Nanobody swaps against a DUF4102 domain-containing protein, trial by trial

The target is a DUF4102 domain-containing protein from Pseudomonadota; the sequence shown may be one domain of it.

Target: MKFDARRAKLLQPQQHIAFDDFPGLRLEATATRRTWTYRYRSPLDGHMRQIKLGDWPAMPLAAAVVKWETKRGIRDTGEEALSH
Starting nanobody, numbered straight along the chain: QVQLVESGGGLVQAGGSLRLACIASGRTDSIILVAWFRQAPGKEREFVAAIFWRSGNTYYGESVKGRFTISRDNAKNTVYLQMNRLKPEDTAVYFCAAVVSVSGSGPYSGSGSFWGQGTQVTVSS

Modelled complex:
Amino acid sequence: MKFDARRAKLLQPQQHIAFDDFPGLRLEATATRRTWTYRYRSPLDGHMRQIKLGDWPAMPLAAAVVKWETKRGIRDTGEEALSH
Amino acid sequence: QVQLVESGGGLVQAGGSLRLACIASGRTDSIILVAWFRQAPGKEREFVAAIFWRSGNTYYGESVKGRFTISRDNAKNTVYLQMNRLKPEDTAVYFCAAVVSVSGSGPYSGSGSFWGQGTQVTVSS
């Protein structure tokens, strides 16, 4: 998916942008904020978790992707190893 | 795995230019993006610039926008950071980092380094 600033700015509350190349990475909107998050299923208890990575536009996509990879790497088991 | 080696750092006077190179080797077909970060003594690592491997889309930190240019040589696995109109505030160790495709096996904790060793840039007045 091609990301640009216009799409991020026009995002409505409770909507998000997801990225096929970065599973679990989202840009989520409230009335006042656009927040980079990482959502994943915990390998410890099977519950969905969500981690805040930073806020757009101060944190651009590329910086969010670096942080997403870092948080993904800390997780004990990779969702990718099980699904594909 | 991907290994990254930086080069091109050095001492330069304010207003001058330098070009850094980040040379990637190994499983370079799995690279999604390459980014530059920098760290001055006593400060946190700061995002400088990034380029997405396939699309060529670029991103810059606010403090370097308009002065630095990131590019990729298609014939080489090399990413360049052209740094123009350098200021003393640009003095730092510059690190390149790669984000690679994570479709795969194994936990991240054993995956080795996504980061180069860093190259020093010193800008004198």

The structures here, and every change in binding reported with them, are a computational model's predictions; nobody has observed them in an experiment.

1. The first trial changes serine 105 to valine, in CDR3. In the starting design, this small polar residue has no lasting contact with the target. The swap is predicted to be harmless, with binding about level, and the working design stays as it is. The model can't place the valine version firmly, so its contacts are not worth reading. A likely reason for the flat result is that the serine had no contact to lose.

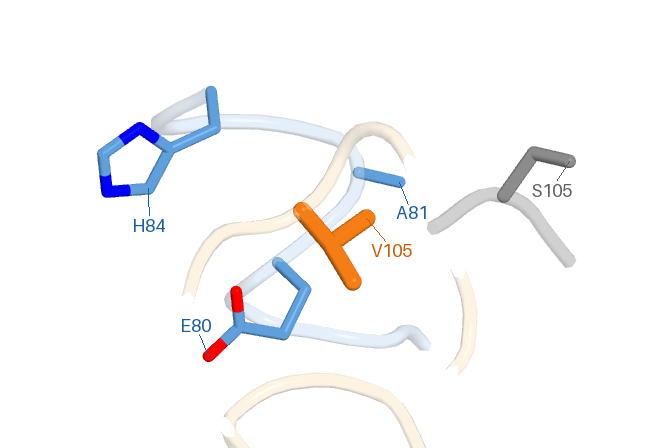
Serine 105 (gray) and valine 105 (orange), with the variant laid onto the earlier design's pose, near the target's Glu80, Ala81 and His84 (blue). Only one of the repeated predictions is pictured each time, with dashes for its possible hydrogen bonds; the description keeps to bonds found in a majority of the models.

2. Next comes phenylalanine 114 to arginine, near the end of CDR3. The phenylalanine makes no lasting contact with the target, so the swap trades a large aromatic ring for a positive charge at a quiet position. Predicted affinity hardly moves, and the swap is not carried forward. The arginine finds no stable partner either. Elsewhere, the binder's Val102 loses its contact with the target's Arg72, apparently at little cost.

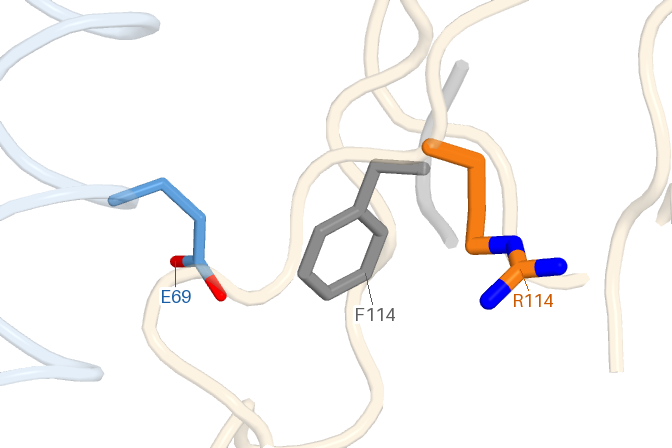
Phenylalanine 114 to arginine, with the target's Glu69.

3. This trial takes tyrosine 59 to glycine, in CDR2. The tyrosine lies against the target's Pro60, Leu61 and Ala62, and glycine removes the whole side chain. Surprisingly, the model sees no real change in binding, and the working design keeps its tyrosine. The glycine touches nothing lastingly, the pose shifts, and two other binder residues lose contacts: Phe47 with the target's Ala62, and Val102 with its Arg72. The contacts alone would suggest a loss, so they don't explain this result.

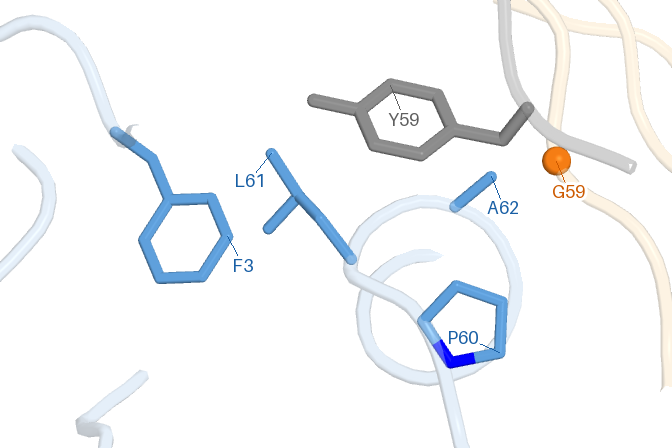
Tyrosine 59 to glycine, with the target's Phe3, Pro60, Leu61 and Ala62.

4. Tyrosine 108 to glycine is another large-to-tiny swap, this time in CDR3. The tyrosine only grazes the target's Arg72. The swap is predicted to improve binding, and glycine 108 joins the working design. The glycine itself makes no lasting contact. So the bulky ring was contributing little, but the contacts don't show where the gain comes from.

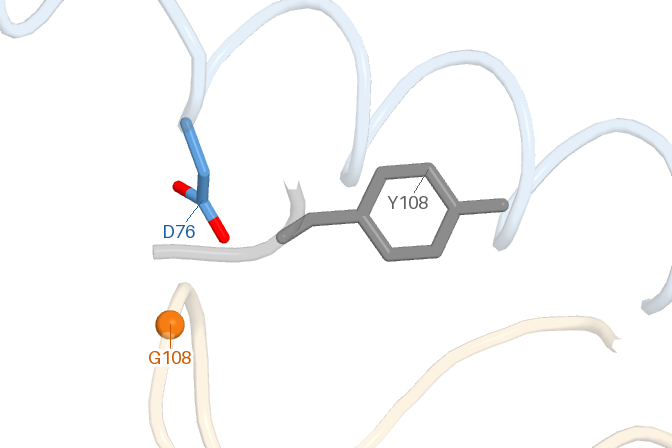
Tyrosine 108 to glycine, with the old binder laid onto the new pose, near the target's Asp76.

5. Three residues along, the trial is serine 111 to glycine. The serine brushes the target's Glu69 and Arg72 without settling on either. The swap is predicted to be harmless but no help, so serine 111 stays. Glycine keeps the faint touch on Glu69 and loses the one on Arg72. Contacts this light probably carry little weight in the prediction.

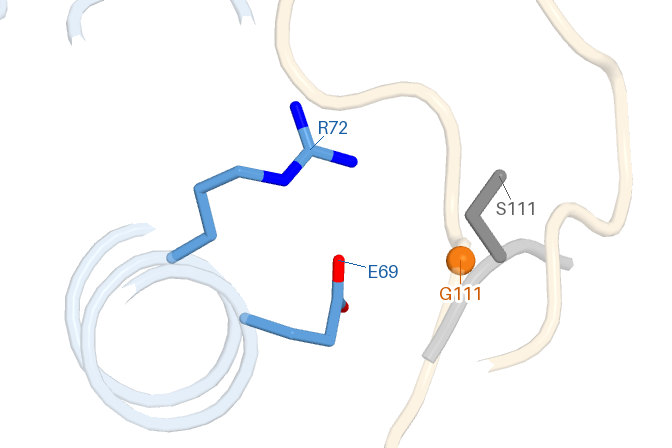
Serine 111 to glycine, with the target's Glu69 and Arg72.

6. Glycine 112 to leucine goes the other way, adding a bulky hydrophobic side chain. The glycine's backbone makes a hydrogen bond to the target's Glu69. Predicted affinity decreases sharply, and the working design keeps its glycine. The model has no trustworthy placement for the leucine version, so the fate of that hydrogen bond is unclear. Lack of room for a large side chain is a reasonable guess.

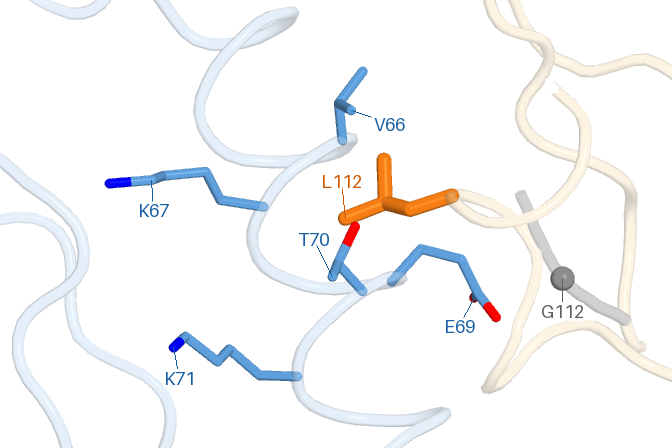
Glycine 112 to leucine, with the variant laid onto the earlier design's pose, near the target's Val66, Lys67, Glu69, Thr70 and Lys71.

7. Valine 34 to methionine, in CDR1, exchanges one hydrophobic side chain for a longer one. The valine has no lasting contact with the target. Binding is predicted to stay about where it was, and valine 34 remains. The methionine doesn't reach the target either. With similar chemistry and no contact before or after, a flat result is what one would expect.

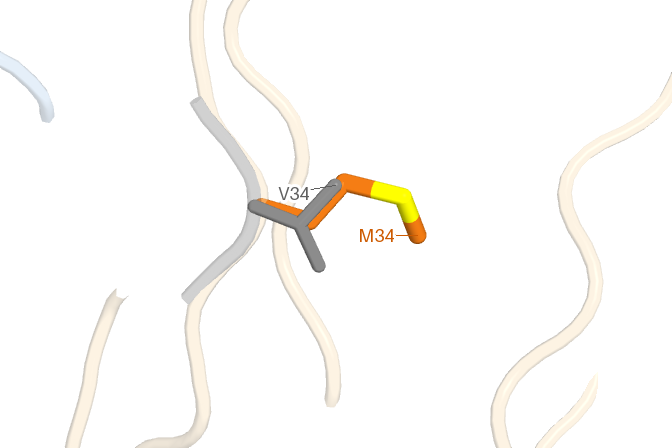
Valine 34 to methionine, with no target residue close enough to be drawn.

8. Back in CDR3, proline 107 becomes isoleucine. The proline has no lasting contact with the target at this stage. Even so, the swap is predicted to impair binding, and the proline stays. The isoleucine doesn't touch the target either, though the backbone of its neighbor Gly108 gains a hydrogen bond to the target's Arg72. Against that, the binder's Phe47 loses Ala62 and its Tyr59 loses Leu61. Those lost hydrophobic contacts may account for the drop.

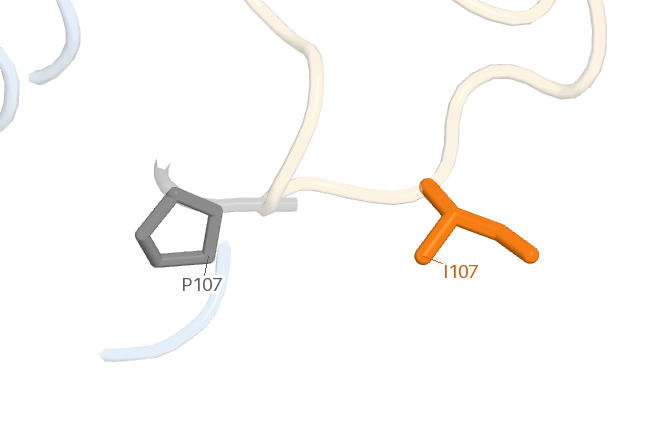
Proline 107 to isoleucine, with the old binder laid onto the new pose and no target residue close enough to be drawn.

9. Position 59 returns, now as tyrosine to aspartate. The tyrosine still lies against the target's Pro60, Leu61 and Ala62; aspartate is smaller and negatively charged. Predicted affinity increases by a large margin, and aspartate 59 enters the working design. It keeps contact with Pro60 and Ala62, gives up Leu61, and its side chain forms a hydrogen bond to the backbone of Ala62. That bond is the likeliest visible reason for the gain. The binder's Ser113 loses its contact with Glu69 in the same model.

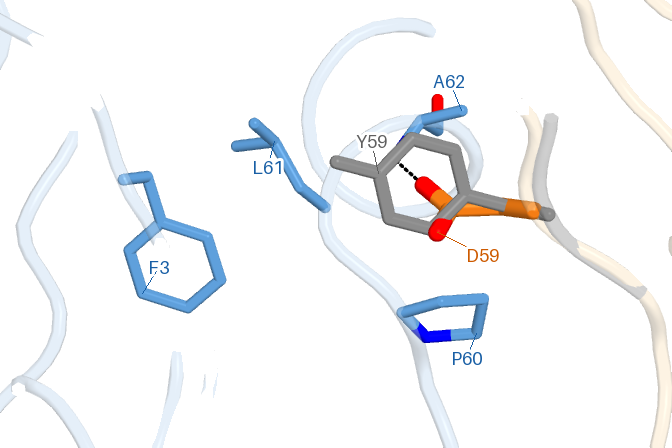
Tyrosine 59 to aspartate, with the target's Phe3, Pro60, Leu61 and Ala62.

10. Serine 113 to leucine puts a hydrophobic side chain where a small polar one sits. In the working design, the serine has only a passing touch on the target's Glu69. The swap is predicted to be helpful, and leucine 113 is carried forward. It nestles against Val66, Glu69 and Thr70 of the target, and the backbone of the binder's Ser105 gains a hydrogen bond to Arg75. The larger hydrophobic surface, well matched to Val66, probably helps.

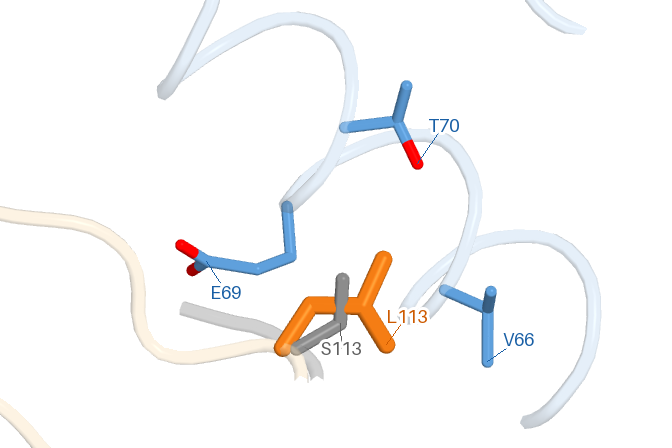
Serine 113 to leucine, with the target's Val66, Glu69 and Thr70.

11. Alanine 35 to tryptophan, in CDR1, replaces a very small side chain with the largest one available. The alanine lightly touches the target's Val66. The swap is predicted to be very harmful, and alanine 35 stays. The tryptophan does press against Val66, but the binder's Phe37 loses that same residue, Phe47 loses Pro60 and Val99 loses Val65. The likely trouble is size: one new contact displaces several established ones.

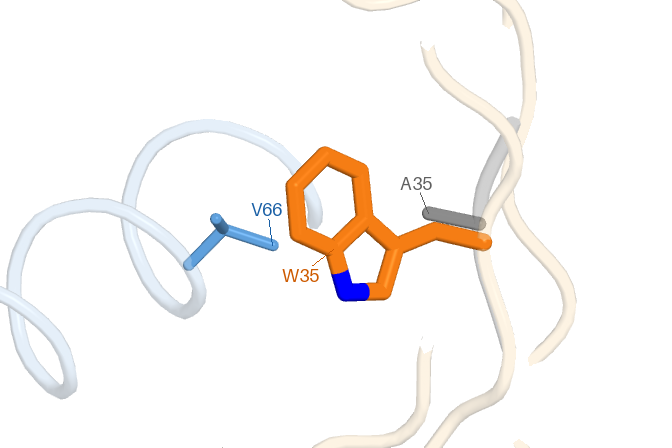
Alanine 35 to tryptophan, with the target's Val66.

12. Here the newly placed leucine 113 becomes tyrosine, which is larger, aromatic and more polar. The leucine sits against the target's Val66, Glu69 and Thr70. Predicted affinity falls steeply, so leucine 113 is kept. The tyrosine holds on to Glu69 and Thr70 but loses Val66, and the hydrogen bond from Ser105's backbone to Arg75 disappears. Tyrosine's extra size and its polar hydroxyl may both suit this spot poorly.

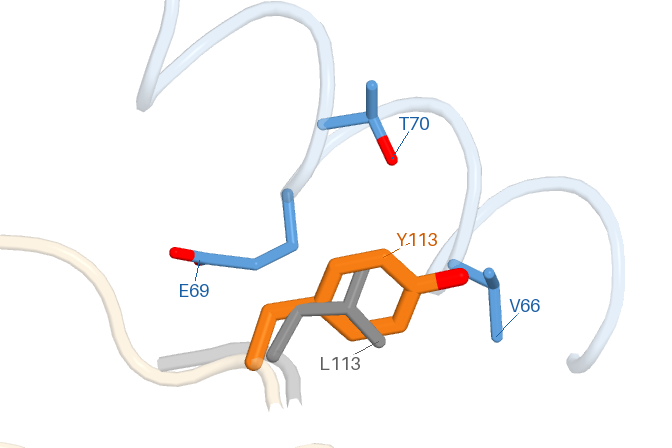
Leucine 113 to tyrosine, with the target's Val66, Glu69 and Thr70.

13. Serine 105 is tried again, this time to glycine. In the working design, the serine's backbone makes a hydrogen bond to the target's Arg75. The model calls the swap neutral, and serine 105 stays. Glycine's backbone bonds to both Arg72 and Arg75. Since the serine was contributing through its backbone, it makes sense that removing its side chain costs little.

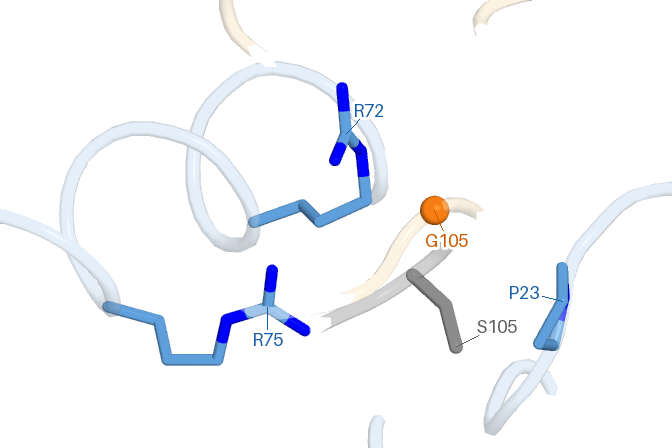
Serine 105 to glycine, with the target's Pro23, Arg72 and Arg75.

14. Serine 109 to lysine introduces a long, positively charged side chain. The serine has a hydrogen bond to the target's Arg72. Predicted binding is essentially unchanged, and the serine remains. The lysine merely skims Asp76, while the backbone bond from Ser105 to Arg75 is lost. Lysine's charge suits Asp76 but not the neighboring arginines, and those effects may roughly cancel.

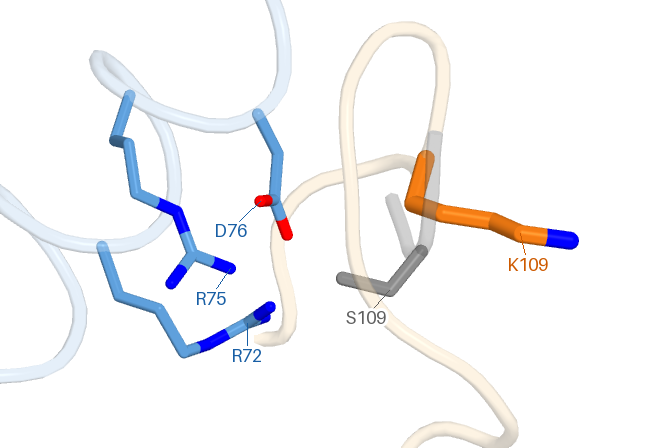
Serine 109 to lysine, with the target's Arg72, Arg75 and Asp76.

15. A third swap at position 105 takes serine to proline. The backbone hydrogen bond to the target's Arg75 is again what is at stake. The swap is predicted to be harmless, without any gain, so the working design is unchanged. The proline has no lasting contact with the target, and the binder's Leu113 loses its contact with Glu69. The hydrogen bond to Arg75 therefore seems to count for little in the prediction.

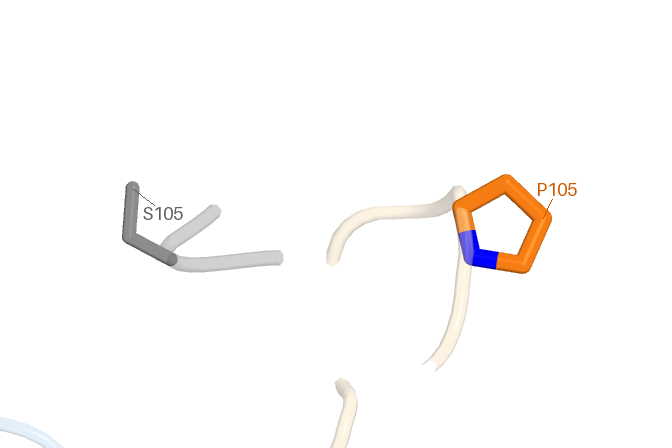
Serine 105 to proline, with the old binder laid onto the new pose and no target residue close enough to be drawn.

16. Aspartate 59 to isoleucine replaces a charged side chain with a hydrophobic one. The aspartate touches the target's Pro60 and Ala62 and has its side-chain hydrogen bond to Ala62's backbone. The swap is predicted to impair binding badly, and the aspartate stays. Isoleucine keeps only Pro60. The binder's Trp115 gains Val66, but Phe52 loses Ala62 and Ser105's backbone loses Arg75. An isoleucine side chain cannot form hydrogen bonds, which probably explains part of the drop.

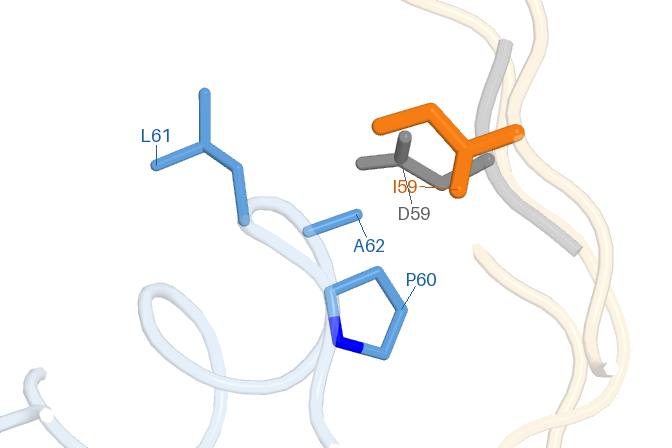
Aspartate 59 to isoleucine, with the target's Pro60, Leu61 and Ala62.

17. Glycine 110 to proline, in CDR3, swaps the smallest residue for a rigid ring. The glycine's backbone makes a hydrogen bond to the target's Arg72. Predicted affinity stays level, and glycine 110 is retained. The proline's backbone keeps the same bond to Arg72, which fits the lack of change.

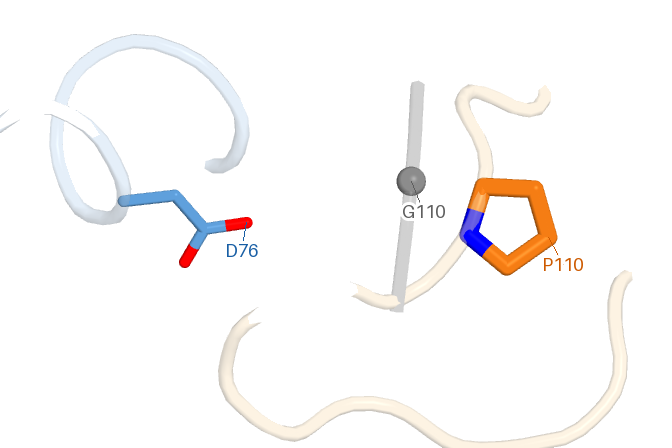
Glycine 110 to proline, with the target's Asp76.

18. Serine 109 gets a second test, to phenylalanine, which is large and aromatic. Again, the hydrogen bond to the target's Arg72 is at risk. The model finds no meaningful difference in binding, and the serine stays. The phenylalanine settles on nothing. Gly106's backbone gains a hydrogen bond to Asp76, but the backbone bonds from Ser105 to Arg75 and from Gly110 to Arg72 are lost, as is Leu113's contact with Glu69. So many losses would suggest a worse result, and the contacts don't explain why it is flat.

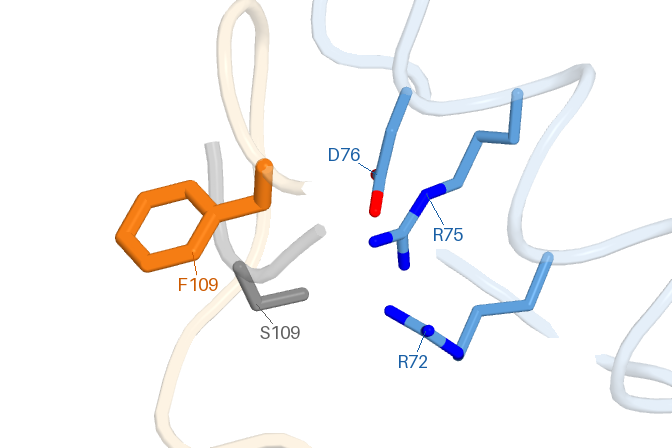
Serine 109 to phenylalanine, with the target's Arg72, Arg75 and Asp76.

19. Leucine 33 to histidine, in CDR1, makes a hydrophobic position polar. The leucine sits against the target's Ala62 and Val65. Predicted affinity drops heavily, and leucine 33 stays. Yet the histidine still touches both residues and adds a side-chain hydrogen bond to Ala62's backbone. The contact list therefore doesn't account for the loss; a polar ring in hydrophobic surroundings is a plausible cause.

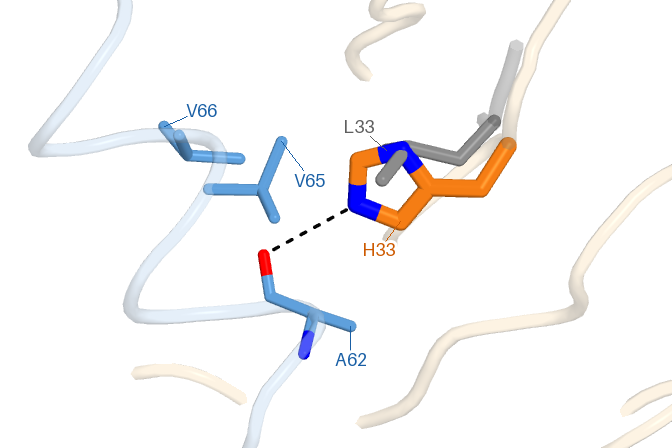
Leucine 33 to histidine, with the target's Ala62, Val65 and Val66.

The best design overall is the one reached with leucine 113. It differs from the start by three swaps: tyrosine 59 to aspartate, tyrosine 108 to glycine and serine 113 to leucine. Its binding is predicted to be far better than the starting design's, though the model is only moderately confident of the interface.

Final design: QVQLVESGGGLVQAGGSLRLACIASGRTDSIILVAWFRQAPGKEREFVAAIFWRSGNTDYGESVKGRFTISRDNAKNTVYLQMNRLKPEDTAVYFCAAVVSVSGSGPGSGSGLFWGQGTQVTVSS

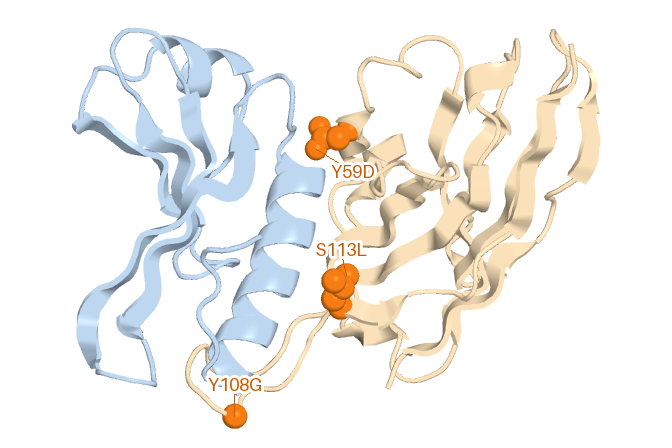
The whole final complex, with the target in pale blue, the binder in pale orange and the side chains that differ from the start as orange spheres.

What does this target want from a binder? The predictions favor a hydrophobic core against the target's stretch from Pro60 to Val66. The binder's Leu33, Phe37, Phe47, Phe52 and Val99 supply it, while Ile32 reaches Phe22. Of these six, only Leu33 was tested, and histidine there is predicted to be much worse. The value of the others is inferred from their contacts.

At the edge of that core, position 59 favors aspartate, which can hydrogen-bond to Ala62's backbone. Tyrosine and isoleucine both look clearly worse. Glycine merely matched tyrosine, and that was in the starting design. Position 113 favors leucine, a mid-sized hydrophobic side chain, over serine or tyrosine.

Some positions seem to need something small. Leucine at 112 and tryptophan at 35 are both predicted to do serious harm, and glycine at 108 is preferred to tyrosine. Proline 107 is best left alone, judging by the one replacement tried.

Around the target's Arg72 and Arg75, much of the CDR3 contact comes from the binder's backbone, and side chains there look forgiving. Every swap tried at 105, 109, 110 and 111 left predicted binding about level, as did the single swaps at 34 and 114. These positions offer freedom, but none has yet offered a gain.

The main things to avoid are bulk where the fit is tight, polar groups in the hydrophobic core, and judging a swap by its contact count alone: histidine 33 gained a hydrogen bond and still fared far worse in the prediction.